Interviewer: The target is a DUF5405 domain-containing protein from Bacillales: MKVRVEGNIFIESDERQFVIKEYTGGTDNKGREISKTLGYYPKIQHCLNHFKTMKIKESTATTLSELRQDIKRIEEYIKTVMPD

The starting minibinder is: MNNYAGESKASRRAFILFLAGYFQILIDLMKMKLKRIVEKAGKMSKAEMKEAEELAKDLEKLEEKANRIFDRYLNQ

Structure prediction before any mutation:
């Protein structure tokens, strides 16, 4: 199972664990997509905590206008991932 | 973007719950940023105060909408 979270970051799972991967856009010499493993977790909740920490560190809005744009991105994001 | 189509019911539910939690984190972060902007301003103009109030209302509406959407998907 593979679900896009944002950009090139995905959560992938098998029957045992969840892994957060970032795909960098290249391929190796065997034709496989190059990825960076950001974490392995036995439960999806741990993946959520990982993203919480990441997003706190990425705080970028500093004005009301920038914040309005961020809110619009979130509105569009939910339409993309939950199309109803 | 529907990469979990055809997954087991339990797997689909787990990813919907993840998305709901992730969305809540994003909303909470926007609320925190708004609070920081208002606090750092010290004194805001009437236009700035109105915009901040509108953004707060928009965040509340977005949160309510997201909760309704995720609840609908989880109850299928």
């Amino acid at each position: 199972m593979k679900v896009r979270v944002e950009g090139n970051i995905f959560i992938e799972s098998d029957e045992r664990q969840f892994v957060i991967k970032e795909y960098t856009g290249g391929t190796d010499n065997k034709g496989r997509e190059i990825s960076k493993t950001l974490g392995y977790y036995p439960k999806i909740q741990h993946c959520l905590n990982h993203f919480k920490t990441m997003k706190i560190k990425e705080s970028t809005a500093t004005t009301l206008s920038e914040l309005r744009q961020d809110i619009k991105r979130i509105e569009e994001y939910i339409k993309t991932v939950m199309p109803d | 973007m529907n990469n979990y189509a055809g997954e087991s019911k339990a797997s689909r539910r787990a990813f919907i719950l993840f998305l709901a939690g992730y969305f809540q984190i994003l909303i909470d972060l926007m609320k925190m940023k708004l609070k920081r902007i208002v606090e750092k301003a010290g004194k805001m103009s009437k236009a700035e105060m109105k915009e901040a109030e509108e953004l707060a209302k928009d965040l509340e509406k977005l949160e309510e909408k997201a909760n309704r959407i995720f609840d609908r998907y989880l109850n299928q």

Designer: All structures and binding effects here are computed predictions, untested by experiment.

Interviewer: In the binder's first helix, A14 grazes target I44, and I25 rests against target L48 and K52. Does A14->T + I25->T gain or lose affinity?

Designer: Neither; predicted affinity is conserved, so the start remains the incumbent. T14 settles against I44, while T25 keeps K52 but gives up L48. The gain and loss may offset each other.

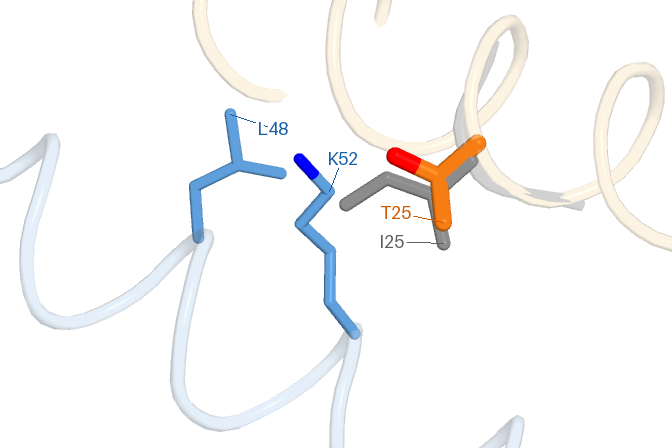
I25->T beside target L48 and K52, with the old side chain gray, the new one orange and target residues blue. Each close-up shows one of several predicted models, with close polar atoms joined by dashes; some don't hold up in repeat predictions, and the text doesn't count them.

Interviewer: In the second helix, E48 brushes target L64 and Y73 lies against target M82. Verdict on E48->F + Y73->Q?

Designer: Neutral in the model, and not kept. F48 makes a fuller contact with L64, and Q73 still reaches M82, so that contact apparently needs no ring.

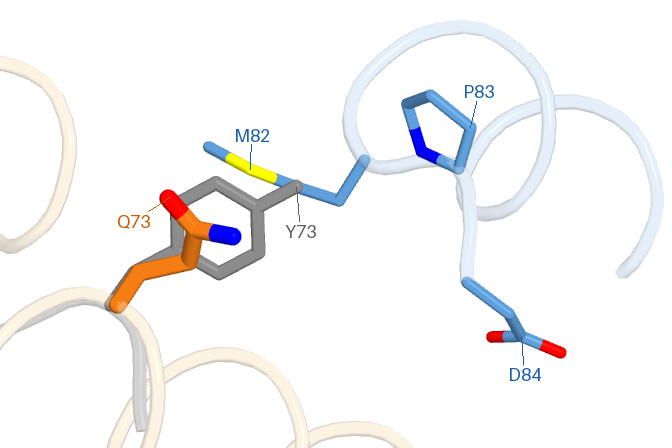
Y73->Q near target M82, P83 and D84.

Interviewer: L59, also in the second helix, touches target I71. How does L59->I alter recognition?

Designer: Predicted recognition is unchanged, and leucine stays. Isoleucine, similar in size and hydrophobicity, keeps the I71 contact, although binder I37 loses target L67.

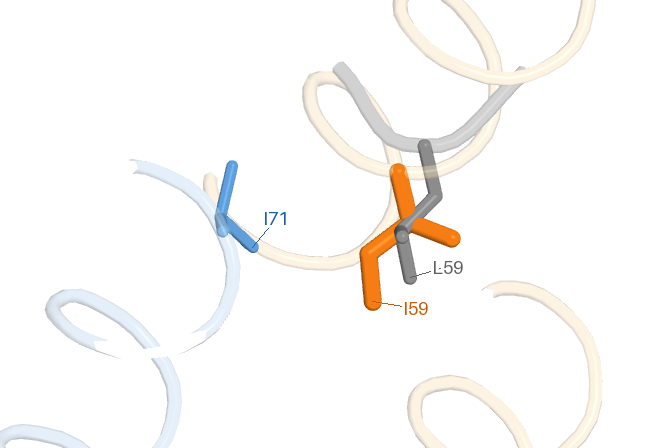
L59->I beside target I71.

Interviewer: F15, in the first helix, sits against target M1, V3, F18 and I44. Tell me plainly whether F15->R helps or harms.

Designer: It helps predicted binding, and this mutant becomes the incumbent. R15 keeps only M1 and V3. Elsewhere, binder Y22 gains packing against target E6, and binder K33 a hydrogen bond to target S59. Arginine may suit this spot because its stem can pack while its charged tip stays in water.

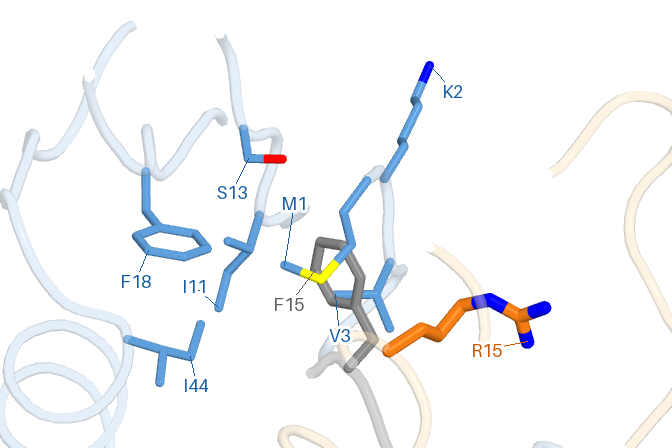
F15->R among target M1, V3, F18 and I44.

Interviewer: Along the same helix, S11 skims target M1 and L34 meets target L67. Does S11->A + L34->P make a better or worse binder?

Designer: A worse one, by prediction, so neither mutation is kept. Both contacts persist, but binder Y22 and K33 lose their packing against target E6 and S59, respectively. Proline lacks the backbone hydrogen a helix needs, making it the likelier culprit, though it isn't tested alone.

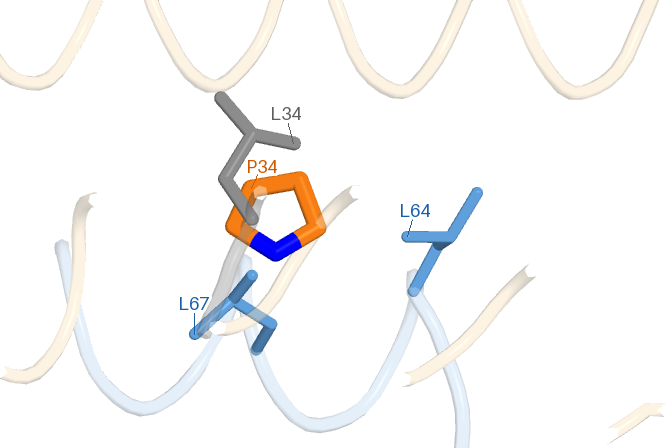
L34->P near target L64 and L67.

Interviewer: In the middle of that helix, F23 contacts target I74, Y77 and I78, and L29 contacts target K55 and I56. Would F23->V + L29->G bind more weakly or more strongly than the incumbent?

Designer: Probably neither; they are modelled as roughly equal, and the incumbent stands. V23 keeps Y77 and I78, while G29 has no lasting contact. Binder L19 picks up target V81, but binder Y22, L26 and M30 each lose some packing. The contacts don't explain why this costs so little.

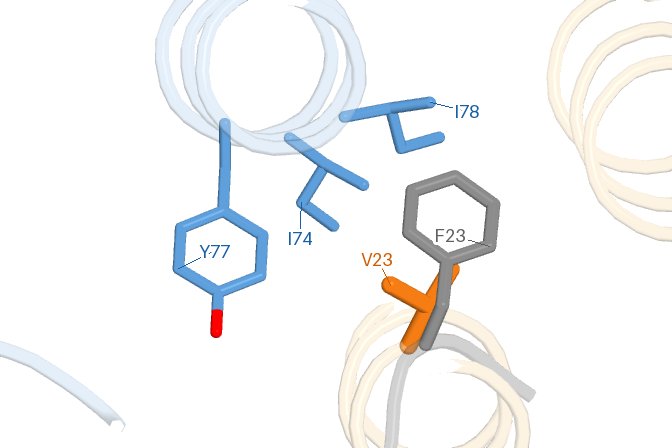
F23->V facing target I74, Y77 and I78.

Interviewer: K33, in the first helix, hydrogen-bonds to target S59, touches target L67 and forms a salt bridge with target D70. F70, in the second, covers target I78 and M82. Is affinity gained or lost with K33->F + F70->P?

Designer: Computed affinity holds level, so the mutant is set aside. F33 keeps only L67, and P70 makes no stable contact. Binder L62 and K65 now reach I78, perhaps compensating. This proline lies near its helix's end, where it may be easier to tolerate.

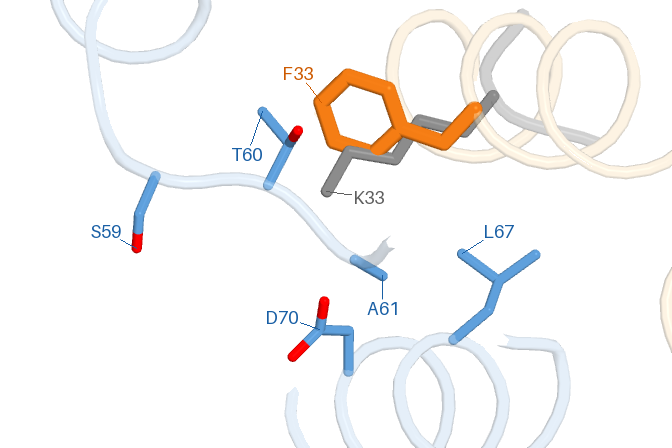
K33->F near target S59, L67 and D70.

Interviewer: In the second helix, L55 nestles among target L64, R68 and I71, and L59 also meets I71. Verdict on L55->I + L59->Y?

Designer: Predicted to be detrimental, so both leucines stay. I55 retains only L64. Y59 keeps I71 and hydrogen-bonds to the backbone of target L67, but binder M30 loses both L67 and I71. The bulky tyrosine may crowd this hydrophobic patch, though the two effects aren't separated.

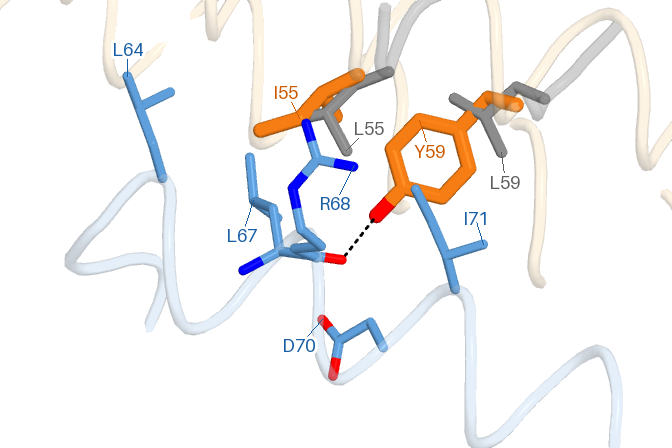
L55->I + L59->Y against target L64, L67, R68 and I71.

Interviewer: Take that same L55, with its contacts to target L64, R68 and I71. What does L55->A do to recognition?

Designer: Modelled recognition stays about the same, and so does the incumbent. A55 touches only R68, while salt bridges appear from binder E54 to target R68 and binder K65 to target E75. Since trimming position 55 is tolerated, suspicion for the previous result shifts toward Y59.

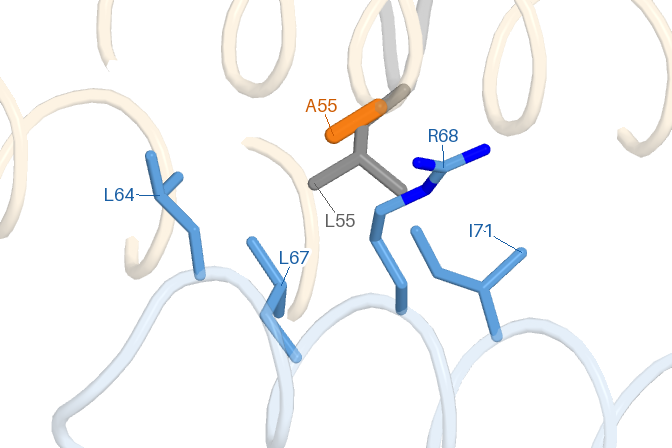
L55->A beside target L64, L67, R68 and I71.

Interviewer: A52, a helical turn away, sits against target L64. Does A52->F help or harm?

Designer: Neither, really, in the prediction, so alanine remains. F52 only grazes L64, which suggests the ring finds no pocket to fill.

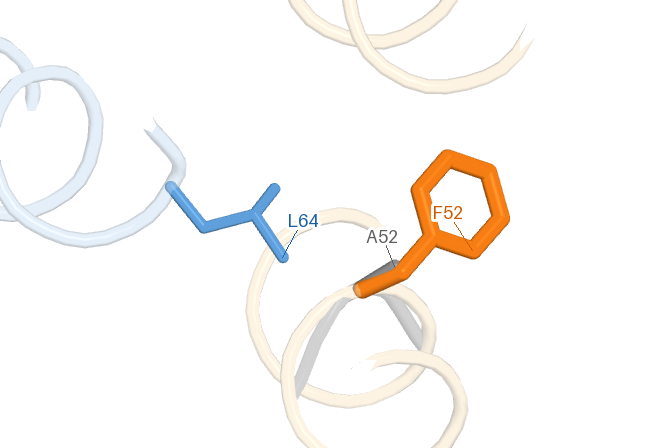
A52->F next to target L64.

Interviewer: Binder F18, in the first helix, is surrounded by target V5, I11, I44, L48 and F51, while L59 meets target I71. Is F18->Y + L59->V a better or worse binder?

Designer: It is expected to be worse, and is dropped. Y18 keeps I44 and L48 and adds target V3, but loses V5, I11 and F51. V59 still touches I71. A hydroxyl probably fits poorly in so nonpolar a pocket, although valine, a weaker helix former than leucine, could contribute.

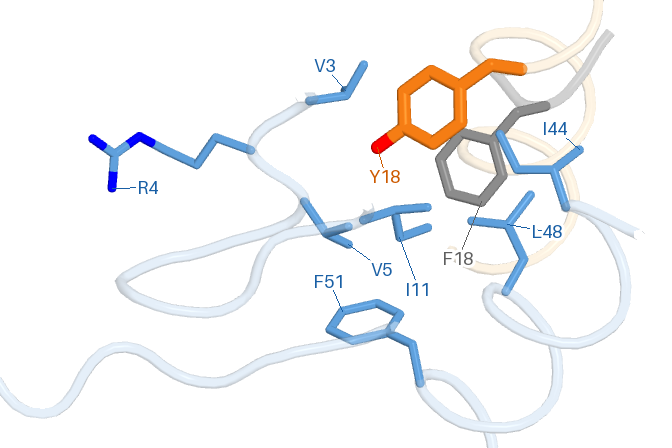
F18->Y among target V3, V5, I11, I44, L48 and F51.

Interviewer: Binder K33 still engages target S59, L67 and D70. Y73 touches target M82 and hydrogen-bonds to the backbone of target P83. Would K33->N + Y73->K be weaker or stronger?

Designer: Stronger, most likely, according to the model, and it becomes the incumbent. N33 keeps just the S59 hydrogen bond, K73 preserves both of tyrosine's interactions, and binder M1 gains P83. Lysine may suit the target's acidic end at D84, though no salt bridge appears there. Neither mutation can take the credit alone.

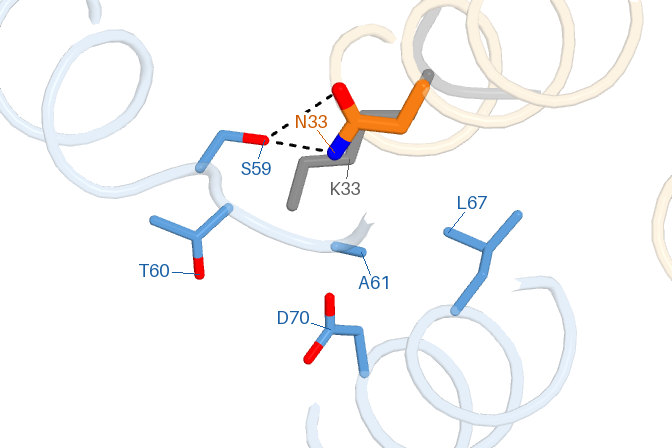
K33->N near target S59, L67 and D70.

Interviewer: Binder M1, in the opening loop, now touches target P83, and F23 lies against target I74, Y77 and I78. Does M1->S + F23->T gain or lose affinity?

Designer: It gains predicted affinity, and both mutations carry forward. S1 has no persistent contact, T23 keeps only I78, and binder L55 and F70 lose some packing, so the contacts don't account for the gain. Together with the earlier valine mutant, it suggests position 23 needs no large ring.

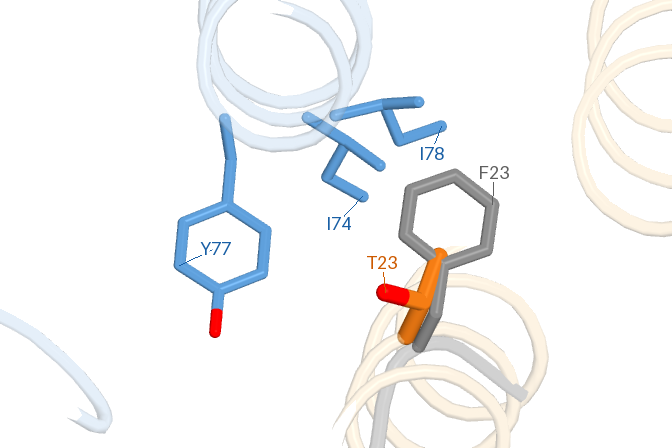
F23->T facing target I74, Y77 and I78.

Interviewer: Y22, in the first helix, contacts target V5, E6, F51 and Y77, with a hydrogen bond to E6. E54, in the second, just reaches target R68. Verdict on Y22->F + E54->L?

Designer: Neutral, as computed, and the incumbent holds. F22 loses the hydrogen bond but keeps those neighbours and adds target K55, while L54 stays at the fringe of R68. The ring at 22 seems to matter more than its hydroxyl.

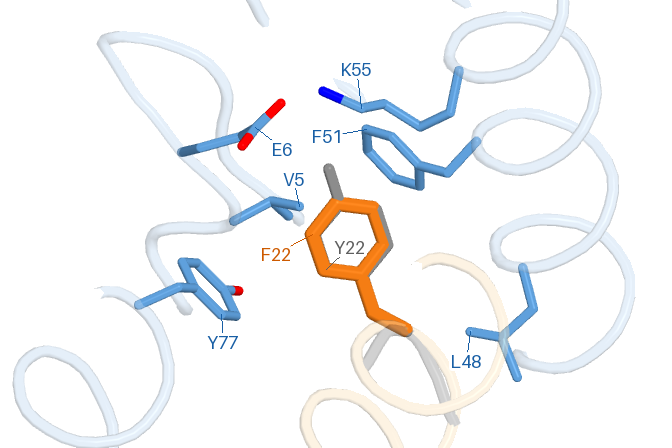
Y22->F among target V5, E6, F51, K55 and Y77.

Interviewer: Binder S11 skims target M1, and binder L59 rests on target I71. How does S11->E + L59->I change recognition?

Designer: There is no clear predicted change, so neither is adopted. Both positions keep their contacts. Binder Y4 gains a hydrogen bond to the backbone of target R4, and binder L55 and L62 add packing, without evident benefit. Isoleucine again looks interchangeable with leucine at 59.

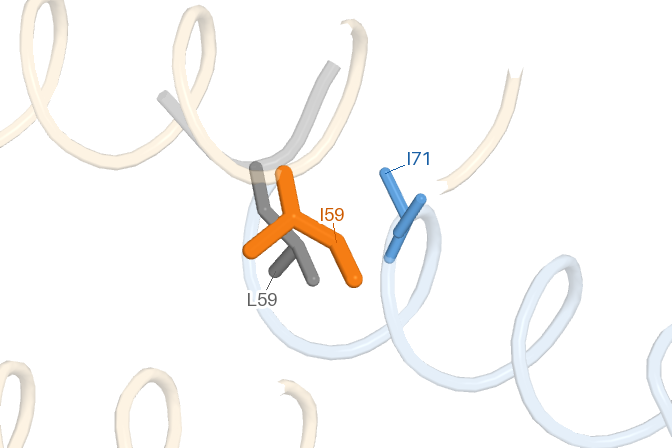
L59->I against target I71.

Interviewer: M30, in the first helix, spans target L67, D70, I71 and I74. G42, in the loop between the helices, has no regular partner. Does M30->L + G42->E help or harm?

Designer: Neither, by prediction, and the incumbent stays. L30 keeps all but L67, which binder L55 picks up, and E42 also stays free of the target. Leucine apparently supplies enough hydrophobic surface here.

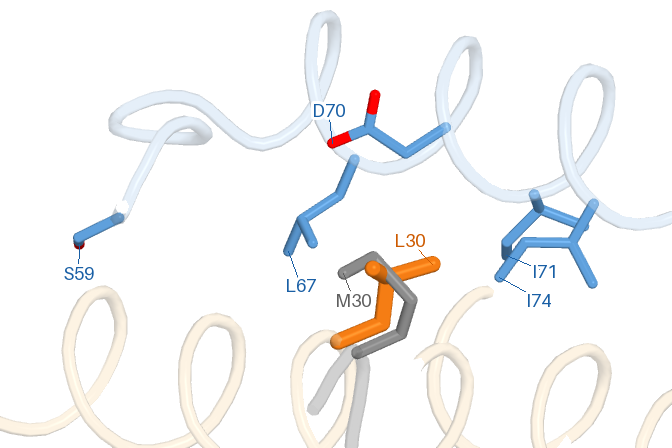
M30->L near target L67, D70, I71 and I74.

Interviewer: Which design is best overall?

Designer: The one carrying M1->S + F15->R + F23->T + K33->N + Y73->K. It is predicted to bind far better than the start, with a confidently modelled interface: SNNYAGESKASRRARILFLAGYTQILIDLMKMNLKRIVEKAGKMSKAEMKEAEELAKDLEKLEEKANRIFDRKLNQ

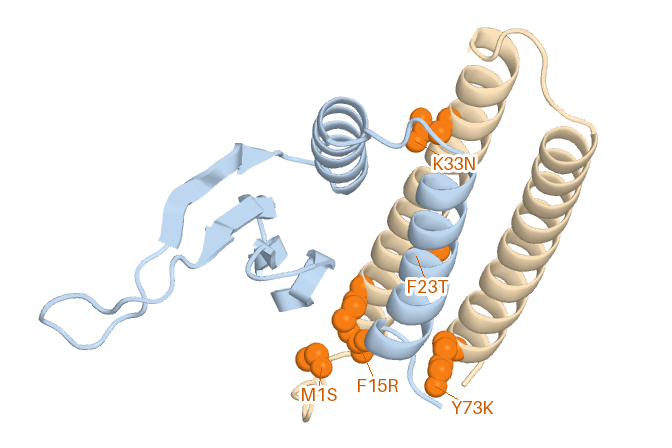
The final complex, with the target pale blue, the binder pale orange and side chains that differ from the start as orange spheres.

Interviewer: What does this target want from a binder?

Designer: The predictions favor two helices presenting a largely hydrophobic face. Binder F18 fills the pocket around target V5, I11, I44, L48 and F51, with an aromatic ring beside it at 22. Aliphatic side chains at binder 26, 30, 34, 37, 59 and 62 cover the target helix from L64 to I78, while binder I16, I69 and F70 gather around target M82.

Around that core, they favor polar binder residues: arginine at 15, threonine at 23, asparagine at 33 bonding to target S59, and lysine at 73 bonding to the backbone of target P83. Only the arginine's benefit is isolated, and the salt bridge to target D70 appears dispensable.

Judging from paired mutations, the predictions argue against proline at binder 34, a hydroxyl on the ring at 18 and a bulky aromatic at 59. Extra hydrophobic bulk at 48 or 52 brings no evident predicted gain.